Designing a nanobody against FlgB, one replacement at a time

The target is the flagellar basal body rod protein FlgB from Deltaproteobacteria: MKTDFTVSVLAKAMNLRLQKHSAIASNLANADTPGFRPRSVSFEESLQQAVERRDTRQLGGLQARIEITDDGVPRLDGNSVSVDKQMAEMTENSTVYSATAEFLRRKLGMIKRVIE
The starting nanobody, numbered sequentially along its chain, is: QVQLVESGGGSVQAGGSLRLSCAASGTTFLVLRFGWFRQAPGKEREGVAALSRYTGSTYYADSVKGRFTVSLDNAKNTVYLQMNSLKPEDTALYYCAAGLRYNGPYLSQEPYKYWGQGTQVTVSA

Modelled complex:
Amino acid sequence: MKTDFTVSVLAKAMNLRLQKHSAIASNLANADTPGFRPRSVSFEESLQQAVERRDTRQLGGLQARIEITDDGVPRLDGNSVSVDKQMAEMTENSTVYSATAEFLRRKLGMIKRVIE
Amino acid sequence: QVQLVESGGGSVQAGGSLRLSCAASGTTFLVLRFGWFRQAPGKEREGVAALSRYTGSTYYADSVKGRFTVSLDNAKNTVYLQMNSLKPEDTALYYCAAGLRYNGPYLSQEPYKYWGQGTQVTVSA
Repeated sequence: MKTDFTVSVLAKAMNLRLQKHSAIASNLANADTPGFRPRSVSFEESLQQAVERRDTRQLGGLQARIEITDDGVPRLDGNSVSVDKQMAEMTENSTVYSATAEFLRRKLGMIKRVIE
Repeated sequence: QVQLVESGGGSVQAGGSLRLSCAASGTTFLVLRFGWFRQAPGKEREGVAALSRYTGSTYYADSVKGRFTVSLDNAKNTVYLQMNSLKPEDTALYYCAAGLRYNGPYLSQEPYKYWGQGTQVTVSA
């Protein structure tokens, strides 16, 4: 069975973007929770490395790193979520997700034409 | 590997214009931002202009705002810096940079993983 490497990369990237979206949404939902510190989801360097190496196994096993990080100086209640920063990241992540989905859709359309 | 090649530098008199180009090649589809930086002799490299690839948002240093315009041609994978009303203070080696993340300040060097060799811009009084 053949799987196009680019399709696998784009599908993995979309899955990782959904995980990041969920973390951002959780951070925003906790913007007023005393002591809450935002979660950061990172994967971009690992994904690029797998792509540069064309490493199907590394790609298949790639998981996001989830870390607790502060957006800035914590408020008096210990909460360090910046709503403005999280909203900006949500917009960027959603835009990149949509662009990635369009690339995948176009790639799958090209494969369908070759098979037919 | 992403490769960045700048061109379009040169000498111009104060008040003139130049357009820099940065051609990106290699595995560019994961690149999320482009930036232009400059370094004058004896000074630290500073961010000049930057662009978020997919949102189209642009960012400018105060010293160039209103005079410089960054843009991207996705079909050609080429980033441009239109520099108008040039001043002798704009004389520097100009670098193109590309980053894999959208988080972090757009005019700081840290978010950028890939760098070009630079193109010289000289503005005479």
Every structure and every binding outcome described here is a computed inference, not a laboratory observation.

1. Q: Y54 sits in CDR2 of the nanobody and rests against the target's A99. What happens with Y to W at position 54?
A: The variant is predicted to bind worse than the template, so the tyrosine stays. The original ring has a small, greasy neighbor in the target's A99, while the tryptophan version yields no docked arrangement the model trusts. Tryptophan is also aromatic but larger, and the added bulk may be hard to fit here.

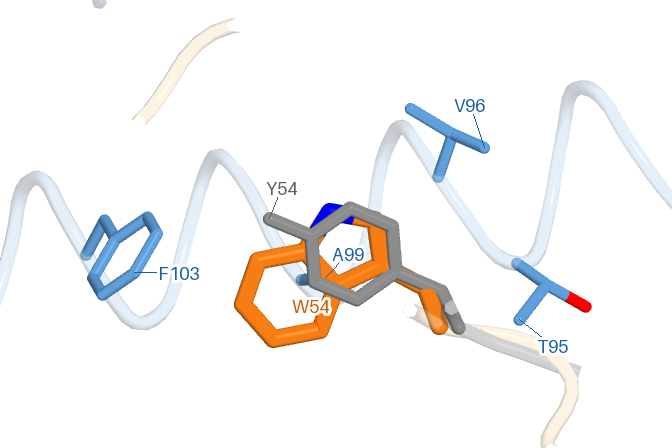
Y to W at position 54, with the old side chain in gray, the new one in orange, and the target's T95, V96, A99 and F103 in blue. Each close-up shows one of several predicted models, with close polar atoms joined by dashes; a bond that most other predictions lack is treated as absent in the text.

2. Q: Two replacements arrive together: L to I at position 32 in CDR1, and T to G at position 55 in CDR2. L32 lies on the target's V96, and T55 on the target's E92 and T95. Does the pair help?
A: It outperforms the template in silico, and both replacements are carried forward. I32 keeps the target's V96 and adds contact with the target's E92, whereas G55 retains only a light touch on the target's T95. Elsewhere, the binder's Y102 gives up its contacts with the target's K20 and N93, including a hydrogen bond to N93. The gain may come from a better fit around position 32, but the two replacements are not separated, so neither can claim it.

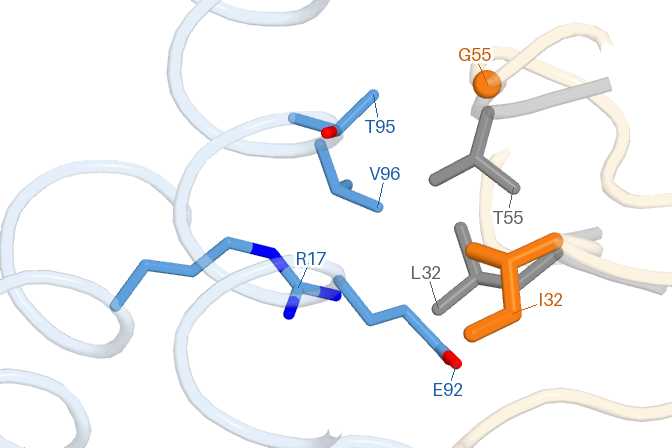
L to I at position 32 and T to G at position 55, beside the target's R17, E92, T95 and V96.

3. Q: The template now has I32 against the target's E92 and V96, and Y114 in CDR3 lightly touching the target's Q48 and E52. What do I to V at position 32 and Y to N at position 114 do together?
A: Together they are computed to be unfavorable, and the template is unchanged. V32 still meets the target's V96 but loses E92, which would fit its smaller size. N114 keeps only a faint contact with the target's Q48. The binder's Q1 and Y54 pick up some packing, while T27 loses a hydrogen bond to the target's Q48 and its packing on V51 and E52. Which replacement does the harm remains open.

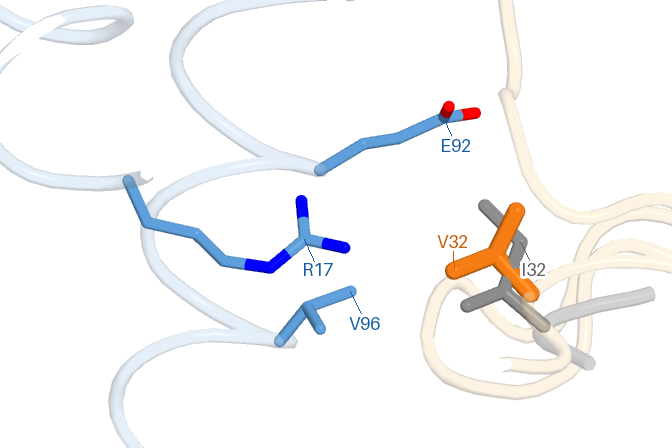
I to V at position 32, near the target's R17, E92 and V96.

4. Q: Suppose two larger side chains go in at once: G to L at position 55, where glycine barely meets the target's T95, and Y to W at position 102 in CDR3, where tyrosine lies on the target's A88, E89 and E92. Is there room?
A: Apparently not: the variant underperforms the template by a wide margin in silico and is dropped. The model no longer places either new side chain with confidence. Both replacements add bulk, so crowding is a reasonable suspicion, though the pair cannot show which one matters more.

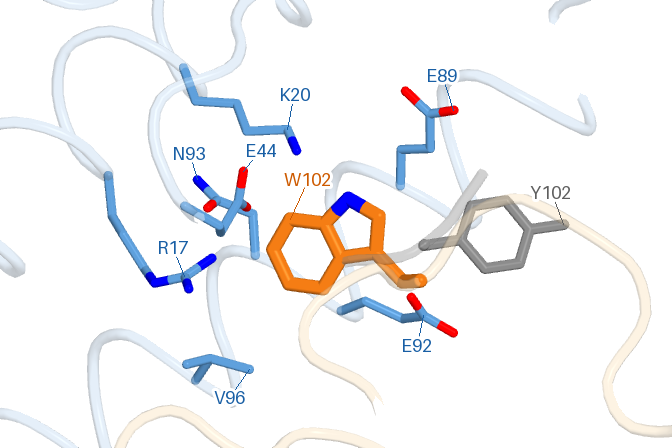
Y to W at position 102, with the target's R17, K20, E44, E89, E92, N93 and V96.

5. Q: Y to W at position 54 returns, now on a template carrying I32 and G55. Here Y54 contacts both A99 and F103 of the target. Does the new setting change the result?
A: The variant is predicted to bind about as well as the template, which is kept. W54 still rests on the target's A99 but no longer on F103. Keeping an aromatic ring may be why little is lost, and the missing F103 contact may be why nothing is gained.

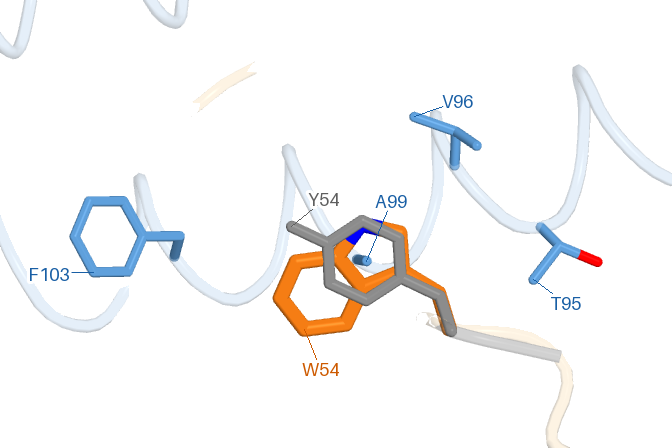
Y to W at position 54 in the updated template, with the target's T95, V96, A99 and F103.

6. Q: What if Y54 becomes arginine, Y to R, while Y102 loses its hydroxyl, Y to F at position 102?
A: The combination is predicted to bind far worse, and the template stands. Tyrosine at 54 packs on the target's A99 and F103, and tyrosine at 102 on its A88, E89 and E92; with both replaced, no reliable placement remains. A charged arginine is a poor match for the greasy A99 and F103, which may contribute, but this variant alone cannot assign the blame.

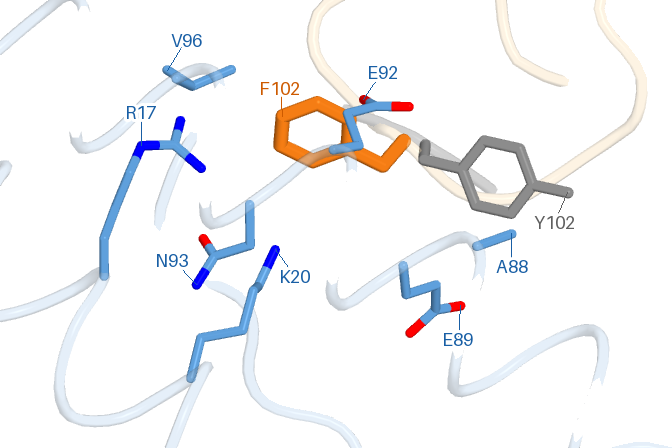
Y to F at position 102, laid onto the earlier design's pose, with the target's R17, K20, A88, E89, E92, N93 and V96.

7. Q: L30 in CDR1 covers the target's L47 and Q48. How does L to H at position 30 fare alongside Y to L at position 102?
A: Very poorly: the pair is computed to be strongly unfavorable, and neither replacement is kept. The model loses confidence in the contacts at both sites. Histidine is more polar than leucine, and leucine lacks tyrosine's aromatic ring, so either change could weaken the packing. The result does not tell them apart.

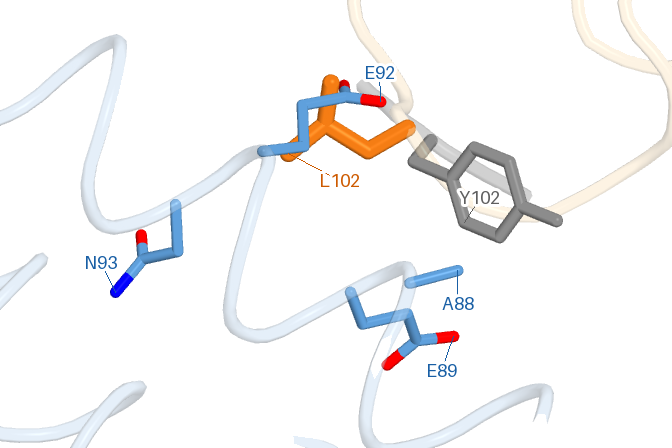
Y to L at position 102, laid onto the earlier design's pose, with the target's A88, E89, E92 and N93.

8. Q: Is a greasy side chain enough at position 54, or does the ring matter? Y to L there is a direct test.
A: The variant is predicted to bind much worse than the template, so tyrosine remains. Y54 packs on the target's A99 and F103, and with leucine the model finds no dependable arrangement. Leucine is hydrophobic but not aromatic, which suggests that the ring itself contributes.

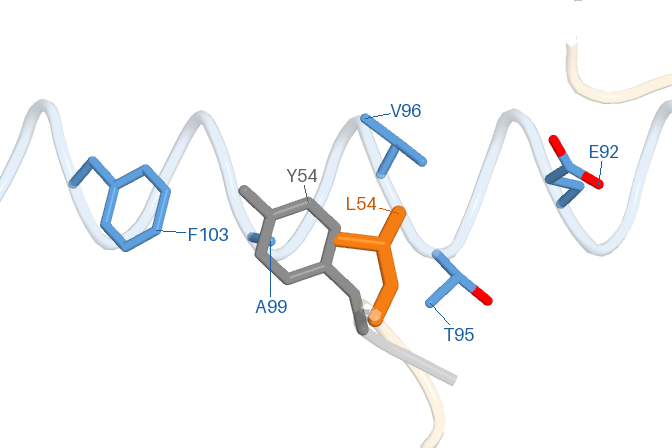
Y to L at position 54, laid onto the earlier design's pose, with the target's E92, T95, V96, A99 and F103.

9. Q: G55 makes only slight contact with the target's T95. Can the position take a charge, through G to D at position 55?
A: In silico the variant underperforms by a large margin, and glycine is retained. The light contact with T95 gives way to an interface the model cannot settle. Aspartate brings both size and negative charge to a spot where the template has no side chain, and either may be unwelcome.

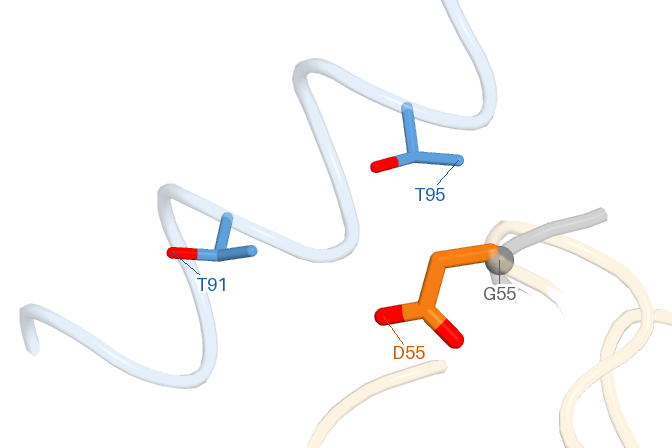
G to D at position 55, laid onto the earlier design's pose, with the target's T91 and T95.

10. Q: P105 is in CDR3 but has no lasting contact with the target. Does P to D at position 105 make any difference?
A: It does: the variant is predicted to bind better and becomes the new template. D105 has no lasting target contact either, so the contacts do not explain the gain. An indirect effect on the loop is possible, but nothing here demonstrates it.

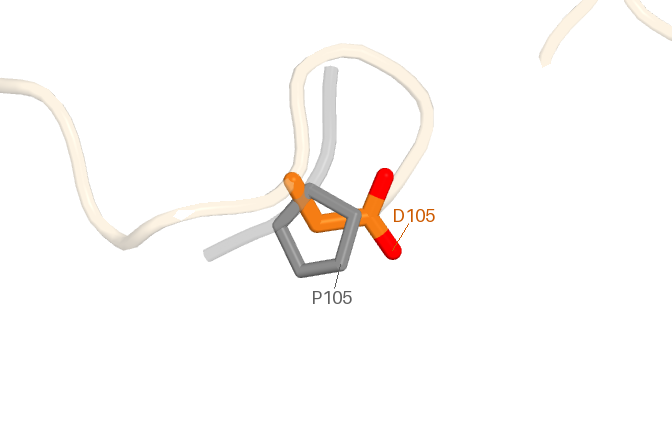
P to D at position 105, where no target residue is close enough to be drawn.

11. Q: K113 in CDR3 packs on the target's E45. Would another positive side chain do better, with K to R at position 113?
A: The result is a computed tie, and the template keeps its lysine. R113 forms a salt bridge with the target's E45, and the binder's T27 gains a hydrogen bond to the target's Q48. Both lysine and arginine are positively charged and suit an acidic partner, which may be why the exchange is nearly neutral.

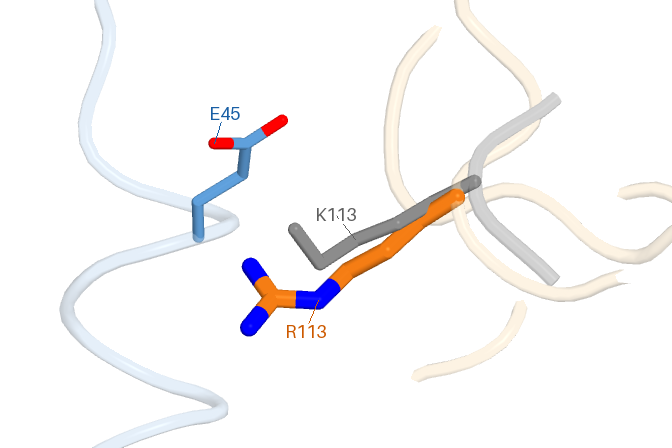
K to R at position 113, beside the target's E45.

12. Q: Y102 lies on the target's A88, E89 and E92 with no hydrogen bond there. What does removing its hydroxyl do, with Y to F at position 102 as the only replacement?
A: This one is computed to be favorable, and F102 joins the template. Phenylalanine keeps all three packing contacts. Elsewhere, the binder's R33 gains packing and a salt bridge with the target's E92, while Y106 and Y114 lose hydrogen bonds to the target's E92 and E52. A less polar ring may simply suit this packing role.

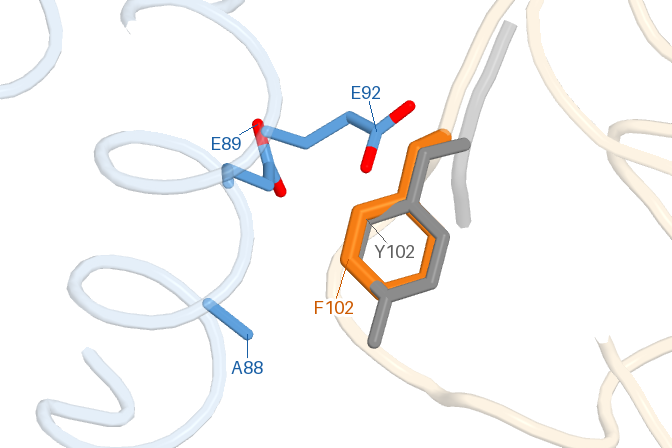
Y to F at position 102, with the target's A88, E89 and E92.

13. Q: S52 in CDR2 makes a hydrogen bond to the target's E92. Could a longer, acidic side chain work, with S to E at position 52?
A: The variant is predicted to bind far worse, so serine stays. The hydrogen bond to E92 is no longer supported by a confident model. Glutamate would set one negative charge near another, and that repulsion is a likely cause.

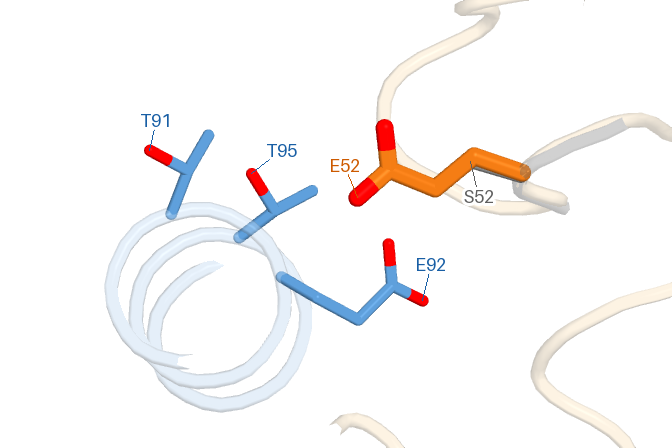
S to E at position 52, laid onto the earlier design's pose, with the target's T91, E92 and T95.

14. Q: F29 in CDR1 packs on the target's L10, and N103 in CDR3 just reaches the target's K85 and E89. What follows from F to D at position 29 with N to I at position 103?
A: A steep predicted loss follows, and both replacements are discarded. Neither site keeps a trustworthy contact. Putting a charged aspartate where a ring meets the target's greasy L10 looks costly, but the isoleucine at 103 could also share responsibility.

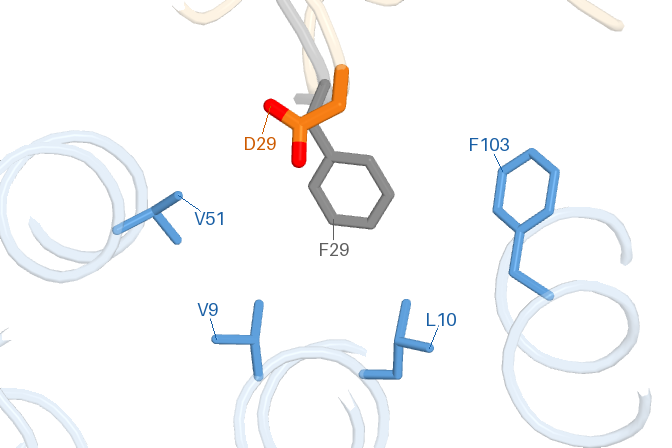
F to D at position 29, laid onto the earlier design's pose, with the target's V9, L10, V51 and F103.

15. Q: N103 can also be changed on its own. How does N to D at position 103 perform?
A: It is computed to be highly unfavorable, and asparagine is kept. D103 holds a faint contact with the target's E89 but loses K85. The binder's R33 also loses its packing and salt bridge with the target's E92, despite new contacts from T27, F102 and Y106. A negative charge beside the target's E89 is probably repelled.

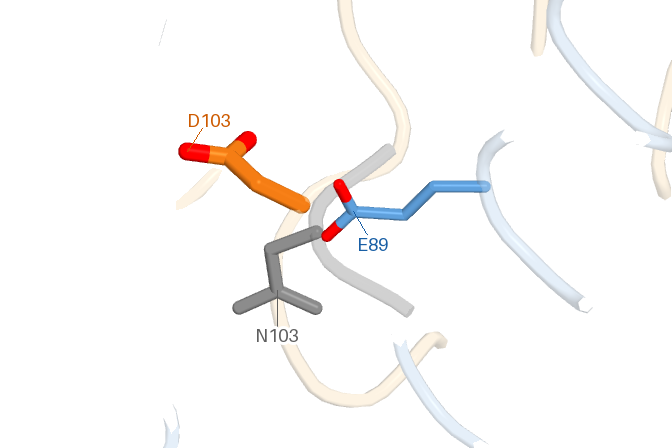
N to D at position 103, with the target's E89.

16. Q: Leucine and isoleucine are close relatives. Does L to I at position 30 pass unnoticed?
A: No, the variant underperforms the template heavily in silico, and L30 remains. Leucine packs on the target's L47 and Q48, but the isoleucine version has no confident placement. Size and polarity barely differ, so side-chain shape is the likelier issue.

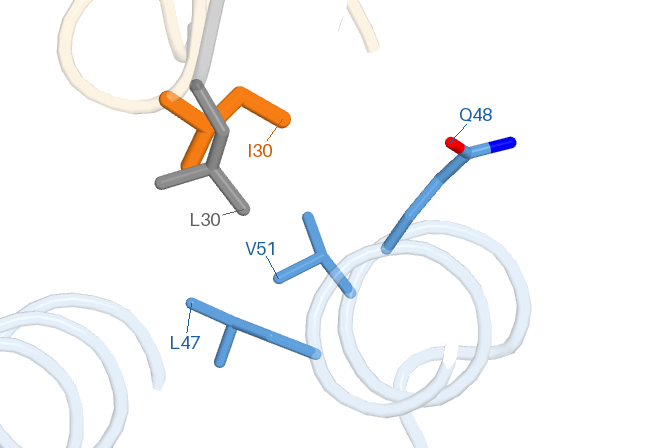
L to I at position 30, with the target's L47, Q48 and V51.

17. Q: I32 touches the target's E92 and V96. Would a large aromatic side chain reach more, with I to Y at position 32?
A: Binding is predicted to be much worse, and isoleucine holds its place. The contacts with E92 and V96 are not reliably replaced. Tyrosine is considerably bigger, so it may not fit the space that isoleucine fills.

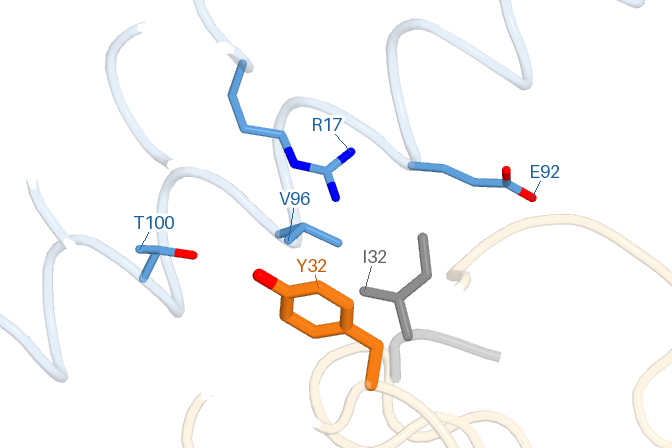
I to Y at position 32, with the target's R17, E92, V96 and T100.

18. Q: V31 in CDR1 has no lasting contact with the target. Does V to I at position 31 matter?
A: Hardly: the variant and the template are computed to be about equal, and V31 is left in place. I31 makes no lasting contact either, and the two side chains are similar in size and character.

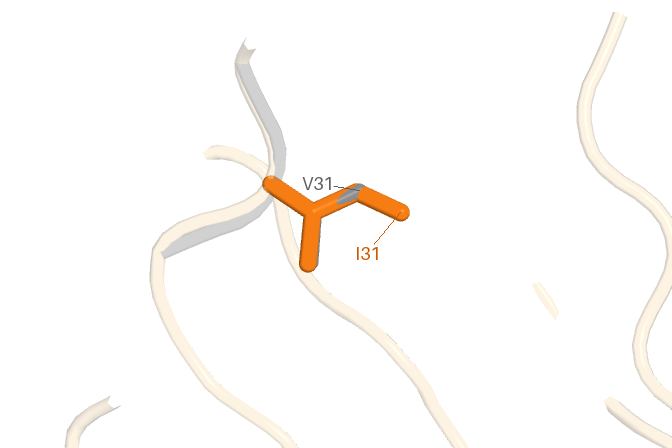
V to I at position 31, where no target residue is close enough to be drawn.

The best design overall is the template reached with Y to F at position 102. It carries I32, G55, F102 and D105, and is predicted to bind far better than the starting nanobody: QVQLVESGGGSVQAGGSLRLSCAASGTTFLVIRFGWFRQAPGKEREGVAALSRYGGSTYYADSVKGRFTVSLDNAKNTVYLQMNSLKPEDTALYYCAAGLRFNGDYLSQEPYKYWGQGTQVTVSA

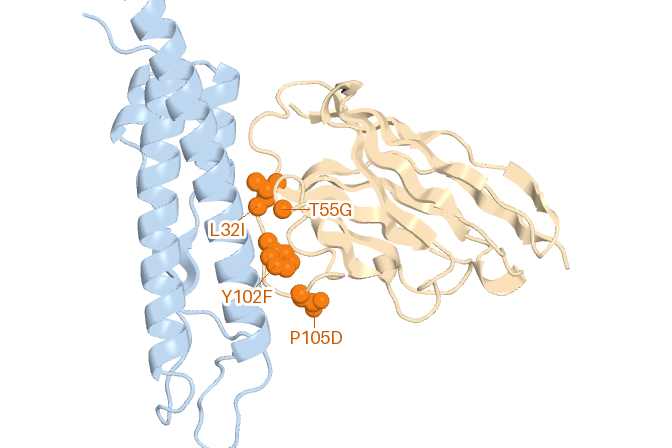
The whole final complex, with the target in pale blue, the binder in pale orange, and the side chains that differ from the start as orange spheres.

What does this target want from a binder? The predictions favor hydrophobic side chains of specific shape in CDR1: leucine at 30, against the target's L47 and Q48, and isoleucine at 32, against its E92 and V96. Phenylalanine at 29 faces the target's L10; aspartate there fails, though only in a pair. Position 54 favors an aromatic ring: tyrosine is the safest choice, tryptophan ranges from worse to equal, and leucine fails. At 102, phenylalanine is preferred to tyrosine, while tryptophan and leucine are tested only in failing pairs.

The target's surface here is rich in glutamates, so positive or hydrogen-bonding partners suit it: arginine at 33, lysine or arginine at 113, and serine at 52. The predictions disfavor acidic side chains at 52, 55 and 103. Aspartate at 105, away from the target, is a favorable exception that the contacts leave unexplained. Glycine is the choice to keep at 55, and asparagine at 103.